Student: How does a binder hold a surface that is greasy and positively charged at once? An oily side chain suits the first half of that problem and an acidic one the second, yet both must fit side by side. The target is a DUF721 domain-containing protein from a Bacteroidales bacterium, perhaps one domain of it.
Target sequence: MSRHNIKSLGDAINEFIHEHKLEEKIYEVKIIDEWKKIMGHNVSILTQSITLKNGKLTITLKSSVLRNELQMSKQRVITIINSYLGQSVVKDIIFK
Starting binder, a nanobody: EVQLQASGGGLVQAGGSLRLSCAASGRTDGLAAMAWFRQAPGKEREFVTAISLVVSLTSYTDSVKGRFTISRDNAKNTVYLEMNSLKPEDTAVYYCATAEFINDDLSRDEDDYDYWGQGTQVTVSS

Co-folded model of the target and the binder:
């Protein structure tokens, strides 16, 4: 068996997409699990949900005051999260 | 690699006011909190106040509440400490410190702060 794993261009593209989606899901879970450590207790108890899709982190919050404060610091929050992850995973945040 | 420069200390009469500054340089865009600690001669270093760099959250030790105000200017990567109604017992070297992550908001434990400035002397004469 001198060759196996020869893949078409279509197969290679699909494997790349699958690996990227798996990596993003892993980062999503890490952000959720570590949210209190990254952002602190007060933010964590006011956070309803967190999702990460295509580099966009959607954070649903229980407080309009907190939502406004985080929106004003959006770029710093992005930097804090990406520094924690060790990778530039989050490209933008939507606060709901 | 964050460097902190504390300034604004000096000699002041009791009842007077001073404003301390702490300017951060280096990799500052991921900092989450900044704090002031102080160490009086012969005493352990103690927490004074802290501020979040992300949300409107501050913390003060009881002895300075109502007299000290911490504020921030994220555009200048600088935190300020306005000290009013100063007392001789406020005499100390004031150190600023910063942290990248904080488990329970604004920690009062000096071991939770990653980078420290050299300090600035505040002397309050009676």
């Amino acid at each position: 068996m001198s060759r196996h794993n020869i893949k078409s261009l279509g197969d290679a593209i699909n494997e790349f997409i699958h690996e990227h989606k798996l990596e993003e899901k892993i980062y999503e879970v890490k952000i959720i699990d570590e949210w209190k450590k990254i952002m602190g207790h007060n933010v964590s108890i006011l956070t309803q949900s967190i999702t990460l899709k295509n580099g966009k982190l959607t954070i649903t919050l229980k407080s309009s005051v907190l939502r406004n404060e985080l929106q004003m610091s959006k770029q710093r929050v992005i930097t804090i999260i990406n520094s924690y992850l060790g990778q530039s995973v989050v490209k933008d945040i939507i606060f709901k | 690699e964050v460097q902190l420069q504390a300034s604004g200390g000096g000699l002041v009469q009791a009842g007077g006011s001073l404003r301390l500054s702490c300017a951060a340089s280096g990799r500052t865009d991921g900092l989450a909190a900044m704090a002031w600690f102080r160490q009086a001669p012969g005493k352990e270093r103690e927490f004074v106040t802290a501020i979040s760099l992300v949300v409107s959250l501050t913390s003060y030790t009881d002895s300075v509440k109502g007299r000290f105000t911490i504020s921030r200017d994220n555009a200048k990567n600088t935190v300020y400490l306005e000290m009013n109604s100063l007392k001789p017992e406020d005499t100390a070297v004031y150190y600023c410190a910063t942290a990248e992550f904080i488990n329970d908001d604004l920690s009062r434990d000096e071991d939770d702060y990653d980078y420290w400035g050299q300090g600035t002397q505040v002397t309050v004469s009676s």

Tutor: Number each chain sequentially from its first residue. The target's site is mostly helical. Lys36, Lys37 and Arg76 bring positive charge, Glu69 brings a negative one, and Ile38, Met39, Val43, Leu66, Leu70 and Ile80 form greasy ground between them. Both the structures and the effects of each sequence change are computed, the effects being inferred from how a structure prediction model scores the interface; nothing here is measured. The first reference is the starting binder, and a mutant replaces it only if it is predicted to bind better.

Student: Begin with CDR2. Val54 makes a backbone hydrogen bond to the target's Ser73, and Val55 rests against Leu70. What do Val54→Phe and Val55→Pro do together?

Tutor: The pair is predicted to weaken binding greatly, so the reference stays. The model no longer places the binder with confidence, so there are no new contacts to read. Phenylalanine is much bulkier than valine and proline is rigid; either could disturb this loop, and the pair doesn't say which does.

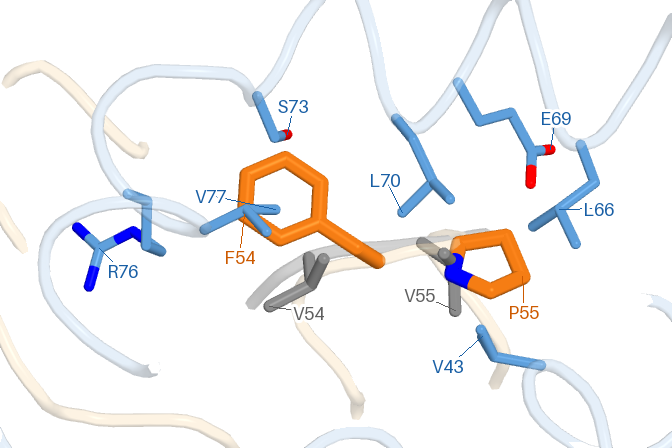
Val54→Phe and Val55→Pro, with the mutant laid onto the reference's pose, near the target's Leu70 and Ser73; old side chains are gray, new ones orange and target residues blue. Dashes in these pictures mark polar contacts in a single prediction; the text counts only contacts that most of the models share.

Student: Next, Arg27→Ile in CDR1 with Leu53→Asp in CDR2. Arg27 has no steady contact with the target, while Leu53 lightly brushes Ser73 and Arg76.

Tutor: This mutant is predicted to weaken binding, and the reference is kept. The binder settles in a different pose, where Asp53 sits lightly near Gly40 and His41, and Ile27 still touches nothing steadily. Trading a greasy side chain for a charged one may cost the old pose some support, though the substitutions aren't separated.

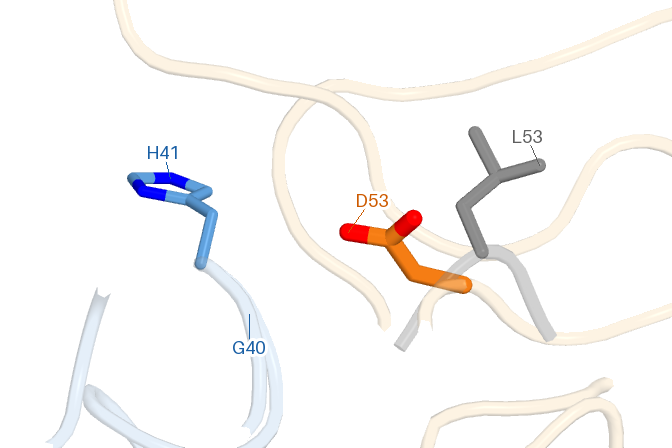
Leu53→Asp, with the old binder laid onto the new pose, beside the target's Gly40 and His41.

Student: In CDR3, Phe101 packs against the target's Tyr84. Asp105 lies against His41 and hydrogen-bonds through its side chain to Asn42, both backbone and side chain. The substitutions are Phe101→Trp and Asp105→Ser.

Tutor: Together they are predicted to weaken binding by a large margin, so neither is carried forward. Trp101 moves onto Lys37, and Ser105 only grazes Gly40 and His41. Serine is shorter than aspartate and uncharged, which may explain the lost hydrogen bonds, but tryptophan's extra bulk could matter too.

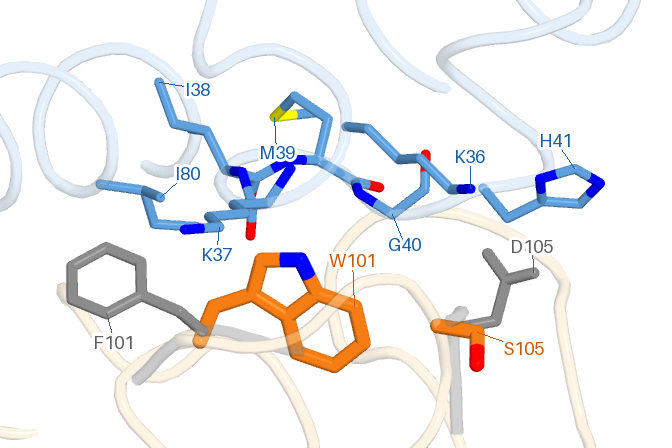
Phe101→Trp and Asp105→Ser near the target's Lys37, Gly40 and His41.

Student: Then a gentler change at 101: Phe101→Tyr, joined by Leu57→Ile in CDR2. Leu57 makes slight contact with Asn42, and Phe101 is still on Tyr84.

Tutor: Predicted binding is about the same, and the reference stands. Ile57 keeps the slight touch on Asn42, while Tyr101 packs on Lys37 instead of Tyr84. Tyrosine is close to phenylalanine in size and is also aromatic, which probably makes the swap easy to absorb.

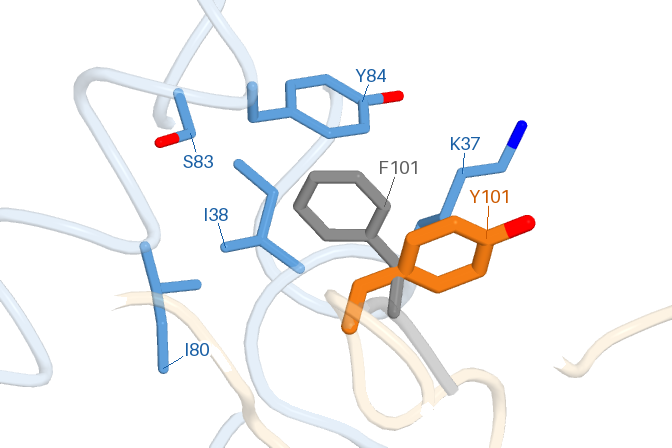
Phe101→Tyr near the target's Lys37 and Tyr84.

Student: What about a charge there? Phe101→Asp comes with Asp29→Tyr in CDR1, where Asp29 packs on Thr79.

Tutor: The mutant is predicted to weaken binding severely, and the reference remains. No reliable placement survives, so the new contacts are unknown. Aspartate can't replace phenylalanine's greasy surface, a plausible cause, but the bulky Tyr29 may share the blame.

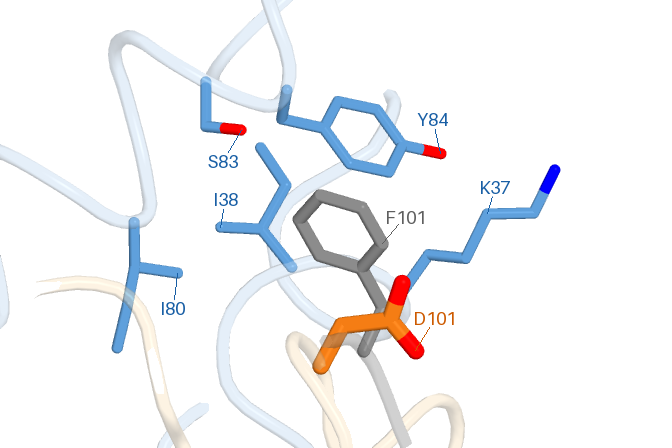
Phe101→Asp near the target's Lys37, Ile38 and Tyr84.

Student: Staying in CDR1, Gly30 lightly touches Arg76, Thr79 and Ile80, and Leu31 hydrogen-bonds to Arg76 through its backbone. Try Gly30→Ser with Leu31→Ile.

Tutor: No real change in binding is predicted, so these are not kept. Ser30 brushes Thr79, Ile80 and Ser83, Ile31 keeps the backbone bond to Arg76, and the neighboring Ala32 now packs on Ile80. Leucine and isoleucine are alike in size and greasiness, which fits a quiet result.

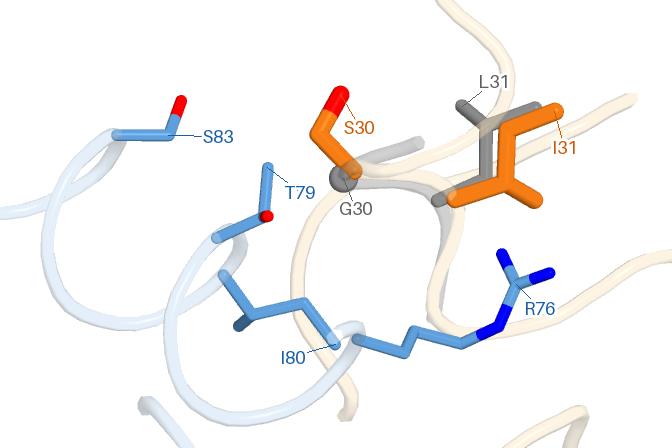
Gly30→Ser and Leu31→Ile near the target's Arg76, Thr79 and Ile80.

Student: Back to CDR2, with Val54→Leu and Leu57→Tyr. Val54 has its backbone bond to Ser73, and Leu57 its faint touch on Asn42.

Tutor: Again, binding is predicted to stay level, and the reference holds. Leu54 packs on Met39, Arg76 and Ile80 but no longer shows the Ser73 bond; Tyr57 packs on Asn42, and Val55 gains contact with Leu66. The added packing may simply offset the lost hydrogen bond.

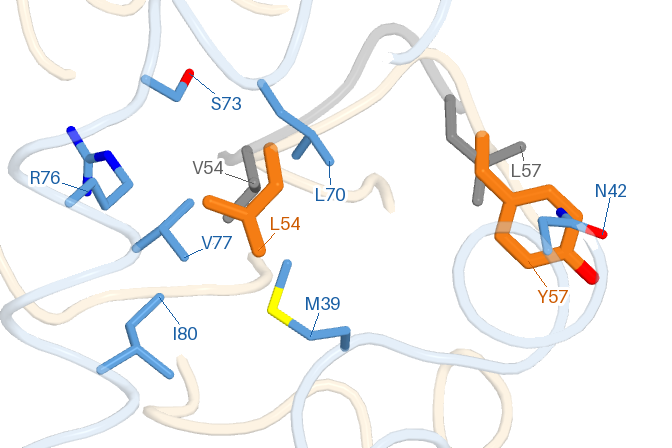
Val54→Leu and Leu57→Tyr near the target's Met39, Asn42, Ser73 and Arg76.

Student: Ser56, also in CDR2, hydrogen-bonds to Glu69 with both its backbone and its side chain. The mutant has Ser56→Pro and, in CDR1, Arg27→Lys, at the position without steady contacts.

Tutor: This one is predicted to weaken binding, and the reference goes on unchanged. Pro56 still lies against Glu69, but both hydrogen bonds are gone, and Lys27 remains without a steady contact. Proline has no hydroxyl to replace serine's, so the lost polar contacts are the likelier cause, though Arg27→Lys isn't tested alone.

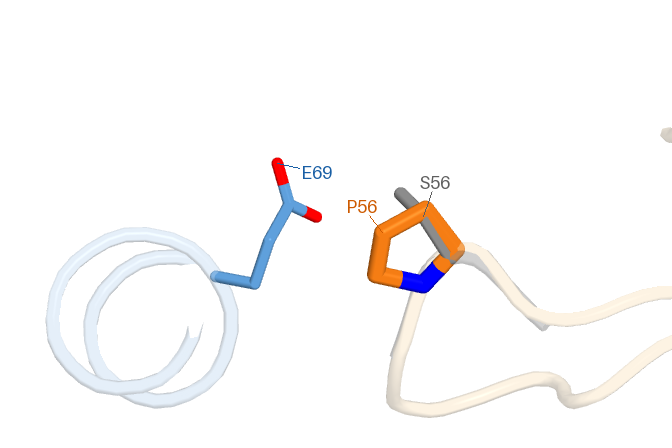
Ser56→Pro beside the target's Glu69.

Student: Now Val54→His with Asp104→Tyr. Val54 holds Ser73 through its backbone, and Asp104, in CDR3, forms a salt bridge with the target's Lys36.

Tutor: A large loss of binding is predicted, so the reference stays put. The pose can't be trusted, so the contacts don't explain much. Tyrosine can't form aspartate's salt bridge, and histidine is more polar than valine; either may contribute.

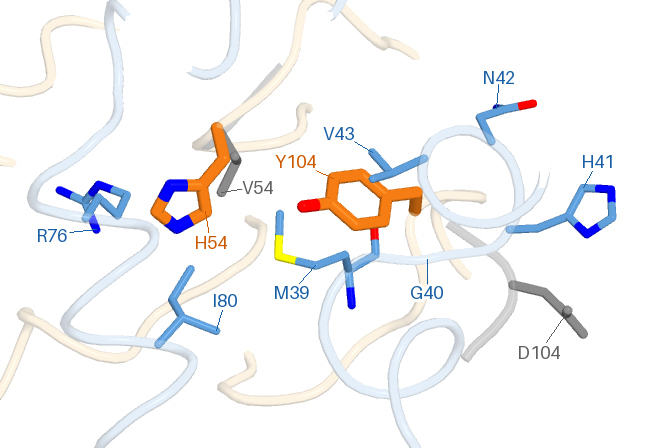
Val54→His and Asp104→Tyr, with the mutant laid onto the reference's pose, near the target's Met39, His41 and Arg76.

Student: Consider Phe101→Leu with Asn103→Gly, both in CDR3. Phe101 packs on Tyr84, and Asn103 just reaches Lys37.

Tutor: Here the pair is predicted to strengthen binding. Both substitutions are carried forward, and this mutant becomes the reference. Leu101 packs on both Lys37 and Tyr84, and Gly103 forms a backbone-to-backbone hydrogen bond with Lys37. Leucine stays greasy while being smaller than phenylalanine, and glycine is the most flexible residue, so a closer fit of the loop is a fair inference. The credit belongs to the pair.

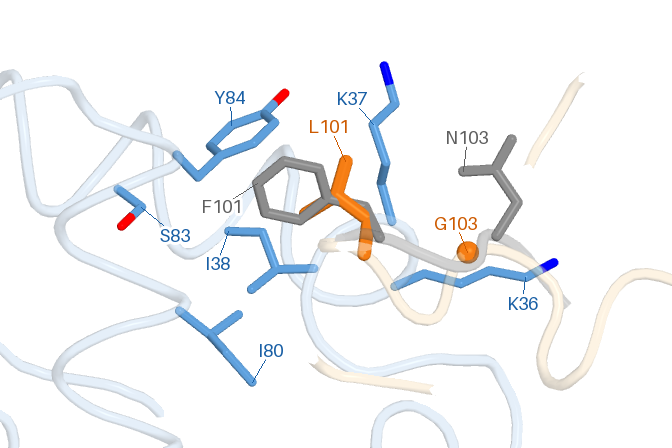
Phe101→Leu and Asn103→Gly near the target's Lys37 and Tyr84.

Student: On that reference, Asp105 packs on His41 and its side chain bonds to the backbones of His41 and Asn42. Leu31 has its backbone bond to Arg76. What of Leu31→Asp and Asp105→Ser?

Tutor: They are predicted to weaken binding greatly, and the reference is unchanged. Asp31 keeps the backbone bond, but Ser105 has no steady contact at all. Asp104 picks up packing on Lys36 and a backbone bond to His41, evidently not enough. The shorter, uncharged serine again loses aspartate's hydrogen bonds, a likely cause, although a charge at 31 may hurt as well.

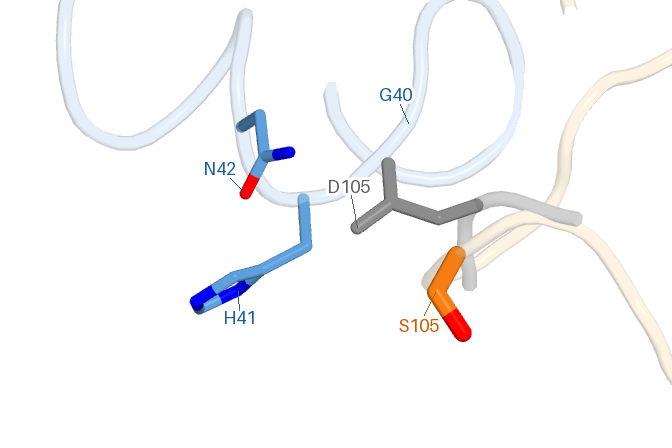
Asp105→Ser near the target's Gly40, His41 and Asn42.

Student: Next come Val55→Ala and Leu101→Trp. Val55 packs on Leu70, and Leu101 on Lys37 and Tyr84.

Tutor: Predicted binding drops sharply, so both are left behind. Ala55 only skims Val43, Leu66 and Glu69, and Trp101 shifts to Ile38. Val54 moves onto Leu70 but loses its Ser73 bond, and Leu53 leaves Arg76. One residue becomes too small to fill its place and the other perhaps too large; the data can't divide the loss.

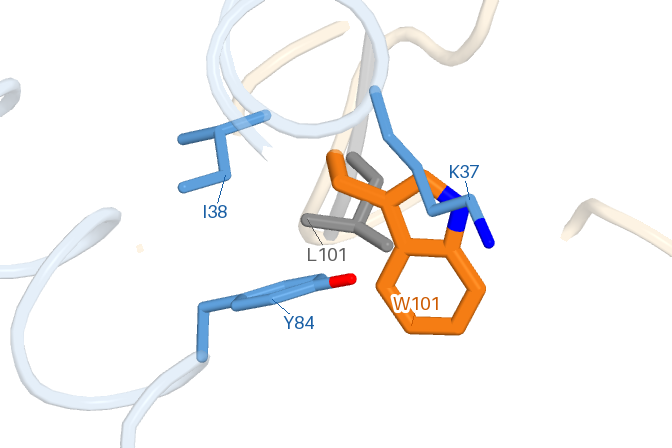
Leu101→Trp near the target's Lys37, Ile38 and Tyr84.

Student: Ile102 in CDR3 packs on Met39 and Gly40, and Asp104 still bridges to Lys36. The substitutions are Ile102→Asn and Asp104→Tyr.

Tutor: Binding is predicted to be about the same, and the reference is retained. Asn102 keeps its packing and adds a backbone-to-backbone bond with Ile38. Tyr104 gives up the salt bridge but packs on Asn42, Val43 and Leu66. Tyrosine's large surface may compensate for the missing charge, while several CDR2 contacts rearrange.

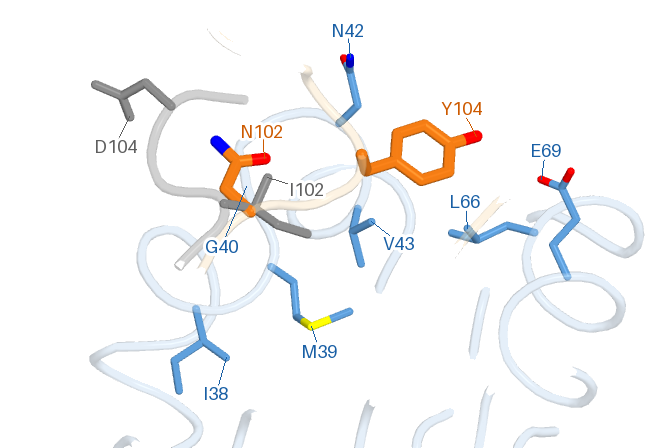
Ile102→Asn and Asp104→Tyr near the target's Ile38, Met39, Asn42 and Leu66.

Student: Leu31→Ile returns, now with Glu100→Arg in CDR3. Leu31 makes its backbone bond to Arg76, and Glu100 barely meets Ile80.

Tutor: This pair is predicted to strengthen binding, so Ile31 and Arg100 join the reference. Their own contacts hardly change: Ile31 keeps the bond, and Arg100 still only skims Ile80. Next door, Ile102 gains a backbone-to-backbone bond with Ile38. These contacts don't really explain the gain, and it can't be assigned to either substitution.

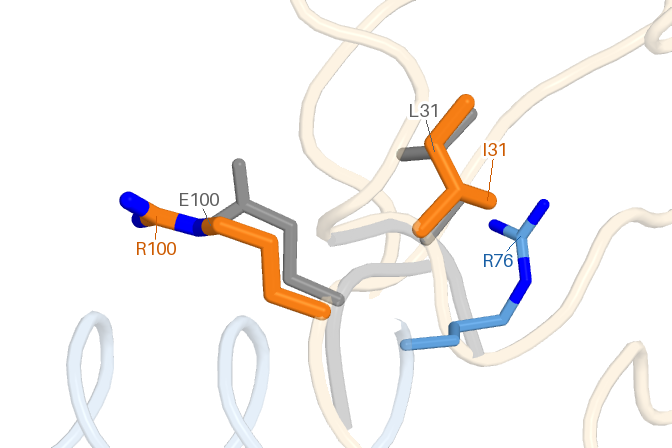
Leu31→Ile and Glu100→Arg, with the target's Arg76 shown.

Student: Try Val55→Leu and Leu101→Tyr. Val55 is against Leu70; Leu101 packs on Lys37, Ile38 and Tyr84.

Tutor: The prediction is level, and the reference continues. Leu55 reaches Val43 as well as Leu70, Tyr101 keeps all three of its partners, and Ile102 packs on Ile38. Both newcomers can still cover greasy surface, which probably keeps things even.

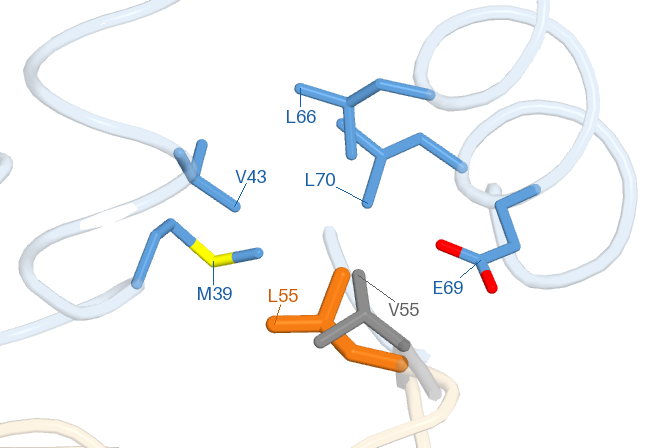
Val55→Leu near the target's Val43 and Leu70.

Student: Asp29 packs on Thr79, and Arg100 lightly touches Ile80. What follows from Asp29→Glu and Arg100→Trp?

Tutor: The mutant is predicted to weaken binding, so the reference keeps Asp29 and Arg100. Glu29 still packs on Thr79 and even adds a backbone bond to Arg76, while Trp100 has the same faint contact as before. The listed contacts don't account for the loss.

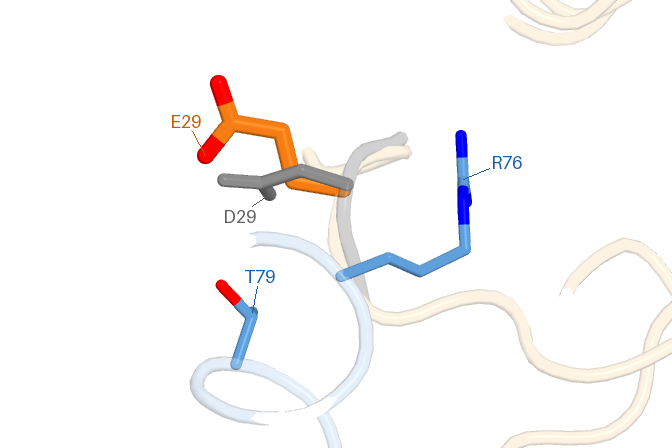
Asp29→Glu near the target's Arg76 and Thr79.

Student: Ile31 bonds to Arg76 through its backbone, and Gly103 pairs backbone-to-backbone with Lys37. The substitutions are Ile31→Trp and Gly103→Leu.

Tutor: A large weakening of binding is predicted, and neither is adopted. Curiously, both hydrogen bonds survive, and Leu103 also packs on Lys37. Each new side chain is far bulkier than the old one, so crowding is a reasonable suspicion, but the contacts don't prove it.

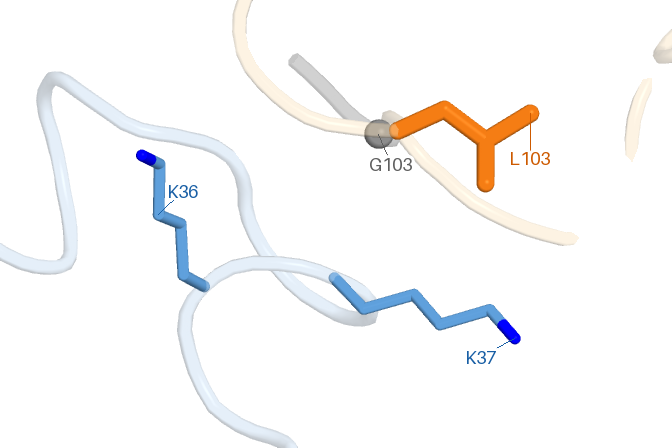
Gly103→Leu near the target's Lys36 and Lys37.

Student: Now Asp29→Ser with Ile102→Leu. Asp29 packs on Thr79; Ile102 packs on Met39 and Gly40 and shares a backbone bond with Ile38.

Tutor: Together they are predicted to strengthen binding, and both enter the reference. Ser29 stays on Thr79. Leu102 keeps the Ile38 bond and its packing on Met39, though not on Gly40. Gly103 gains a backbone bond with His41, while Ser56 loses its side-chain bond to Glu69. Leucine preserves the greasy contact, and the extra backbone bond may help; the shares of the two are unknown.

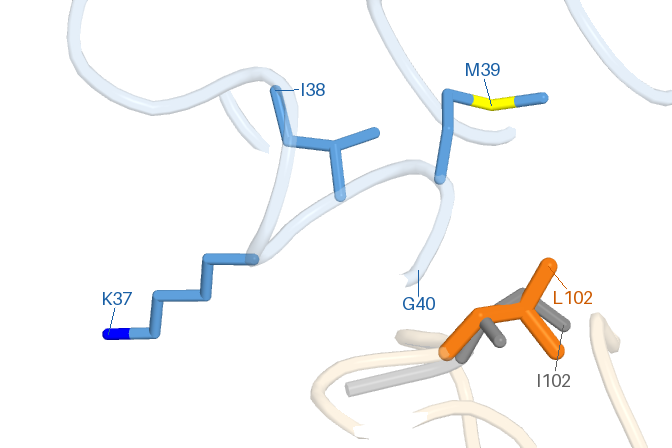
Ile102→Leu near the target's Ile38, Met39 and Gly40.

Student: Last, Thr28→Asn in CDR1 and Asp105→Arg. Thr28 makes a backbone bond to Arg76. Asp105 packs on Gly40, His41 and Asn42, and its side chain bonds to the backbones of the latter two.

Tutor: Binding is predicted to weaken greatly, so the reference is final. Asn28 keeps its backbone bond, but Arg105 finds no steady contact. Reversing the charge beside a lysine-rich stretch is a likely problem, though Thr28→Asn goes untested alone.

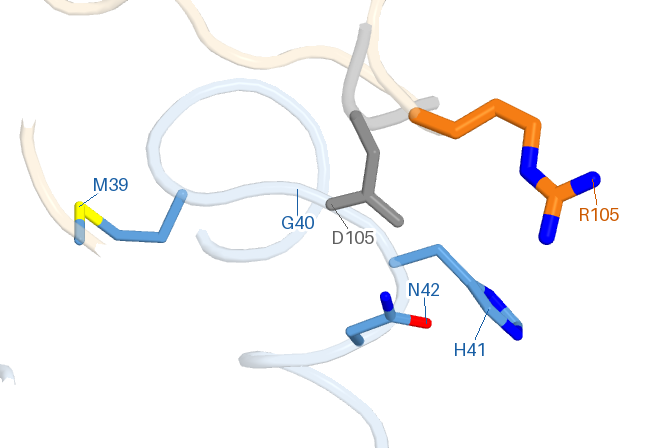
Asp105→Arg near the target's Gly40, His41 and Asn42.

Student: So which design ends up best?

Tutor: The one with Ser29, Ile31, Arg100, Leu101, Leu102 and Gly103. It is predicted to bind far better than the starting binder, with a confidently modelled interface.
Final sequence: EVQLQASGGGLVQAGGSLRLSCAASGRTSGIAAMAWFRQAPGKEREFVTAISLVVSLTSYTDSVKGRFTISRDNAKNTVYLEMNSLKPEDTAVYYCATARLLGDDLSRDEDDYDYWGQGTQVTVSS

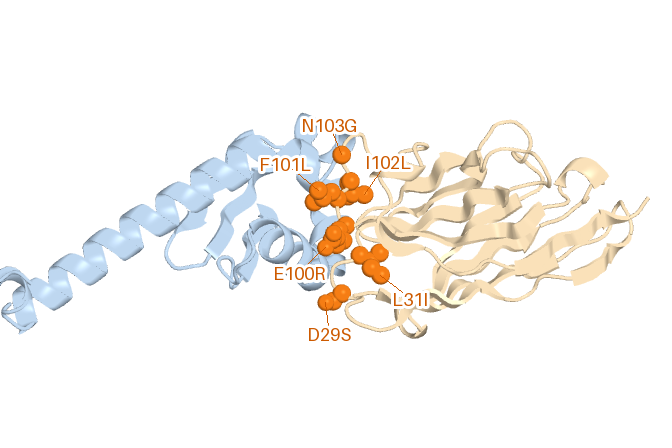
The whole final complex, target in pale blue and binder in pale orange, with the side chains that differ from the start as orange spheres.

Student: What, then, does this target want from a binder?

Tutor: The predictions favor a CDR3 that pairs grease with acid. Position 101 wants a mid-sized greasy side chain: leucine is in the best design and tyrosine is tolerated, while tryptophan and aspartate appear only in mutants that fall far. Leucine suits 102 against Met39, though asparagine passes in one level pair. Glycine at 103 lets the backbone meet Lys37 and His41, and the one bulky replacement is in a pair that fails badly.

Asp105 looks the most worth keeping. Serine twice and arginine once replace it, and each time the predicted loss is large, always with a second substitution present. Asp104 offers Lys36 a salt bridge but seems less strict, since tyrosine there appears in one poor pair and one level one.

In CDR2, the predictions favor valine or leucine at 54 and 55, over Arg76 and Leu70. Phenylalanine or histidine at 54, and proline or alanine at 55, all occur in pairs that do much worse. Leucine at 53 and serine at 56 are best left alone, while 57 accepts isoleucine or tyrosine.

In CDR1, backbone bonds to Arg76 do much of the work, so the side chains mainly need to stay out of the way: a small serine at 29, and isoleucine or leucine at 31, not tryptophan or aspartate. Arginine at 100 comes with a gain that its contacts leave unexplained. Since every mutant carries two substitutions, treat these as leanings to test one at a time.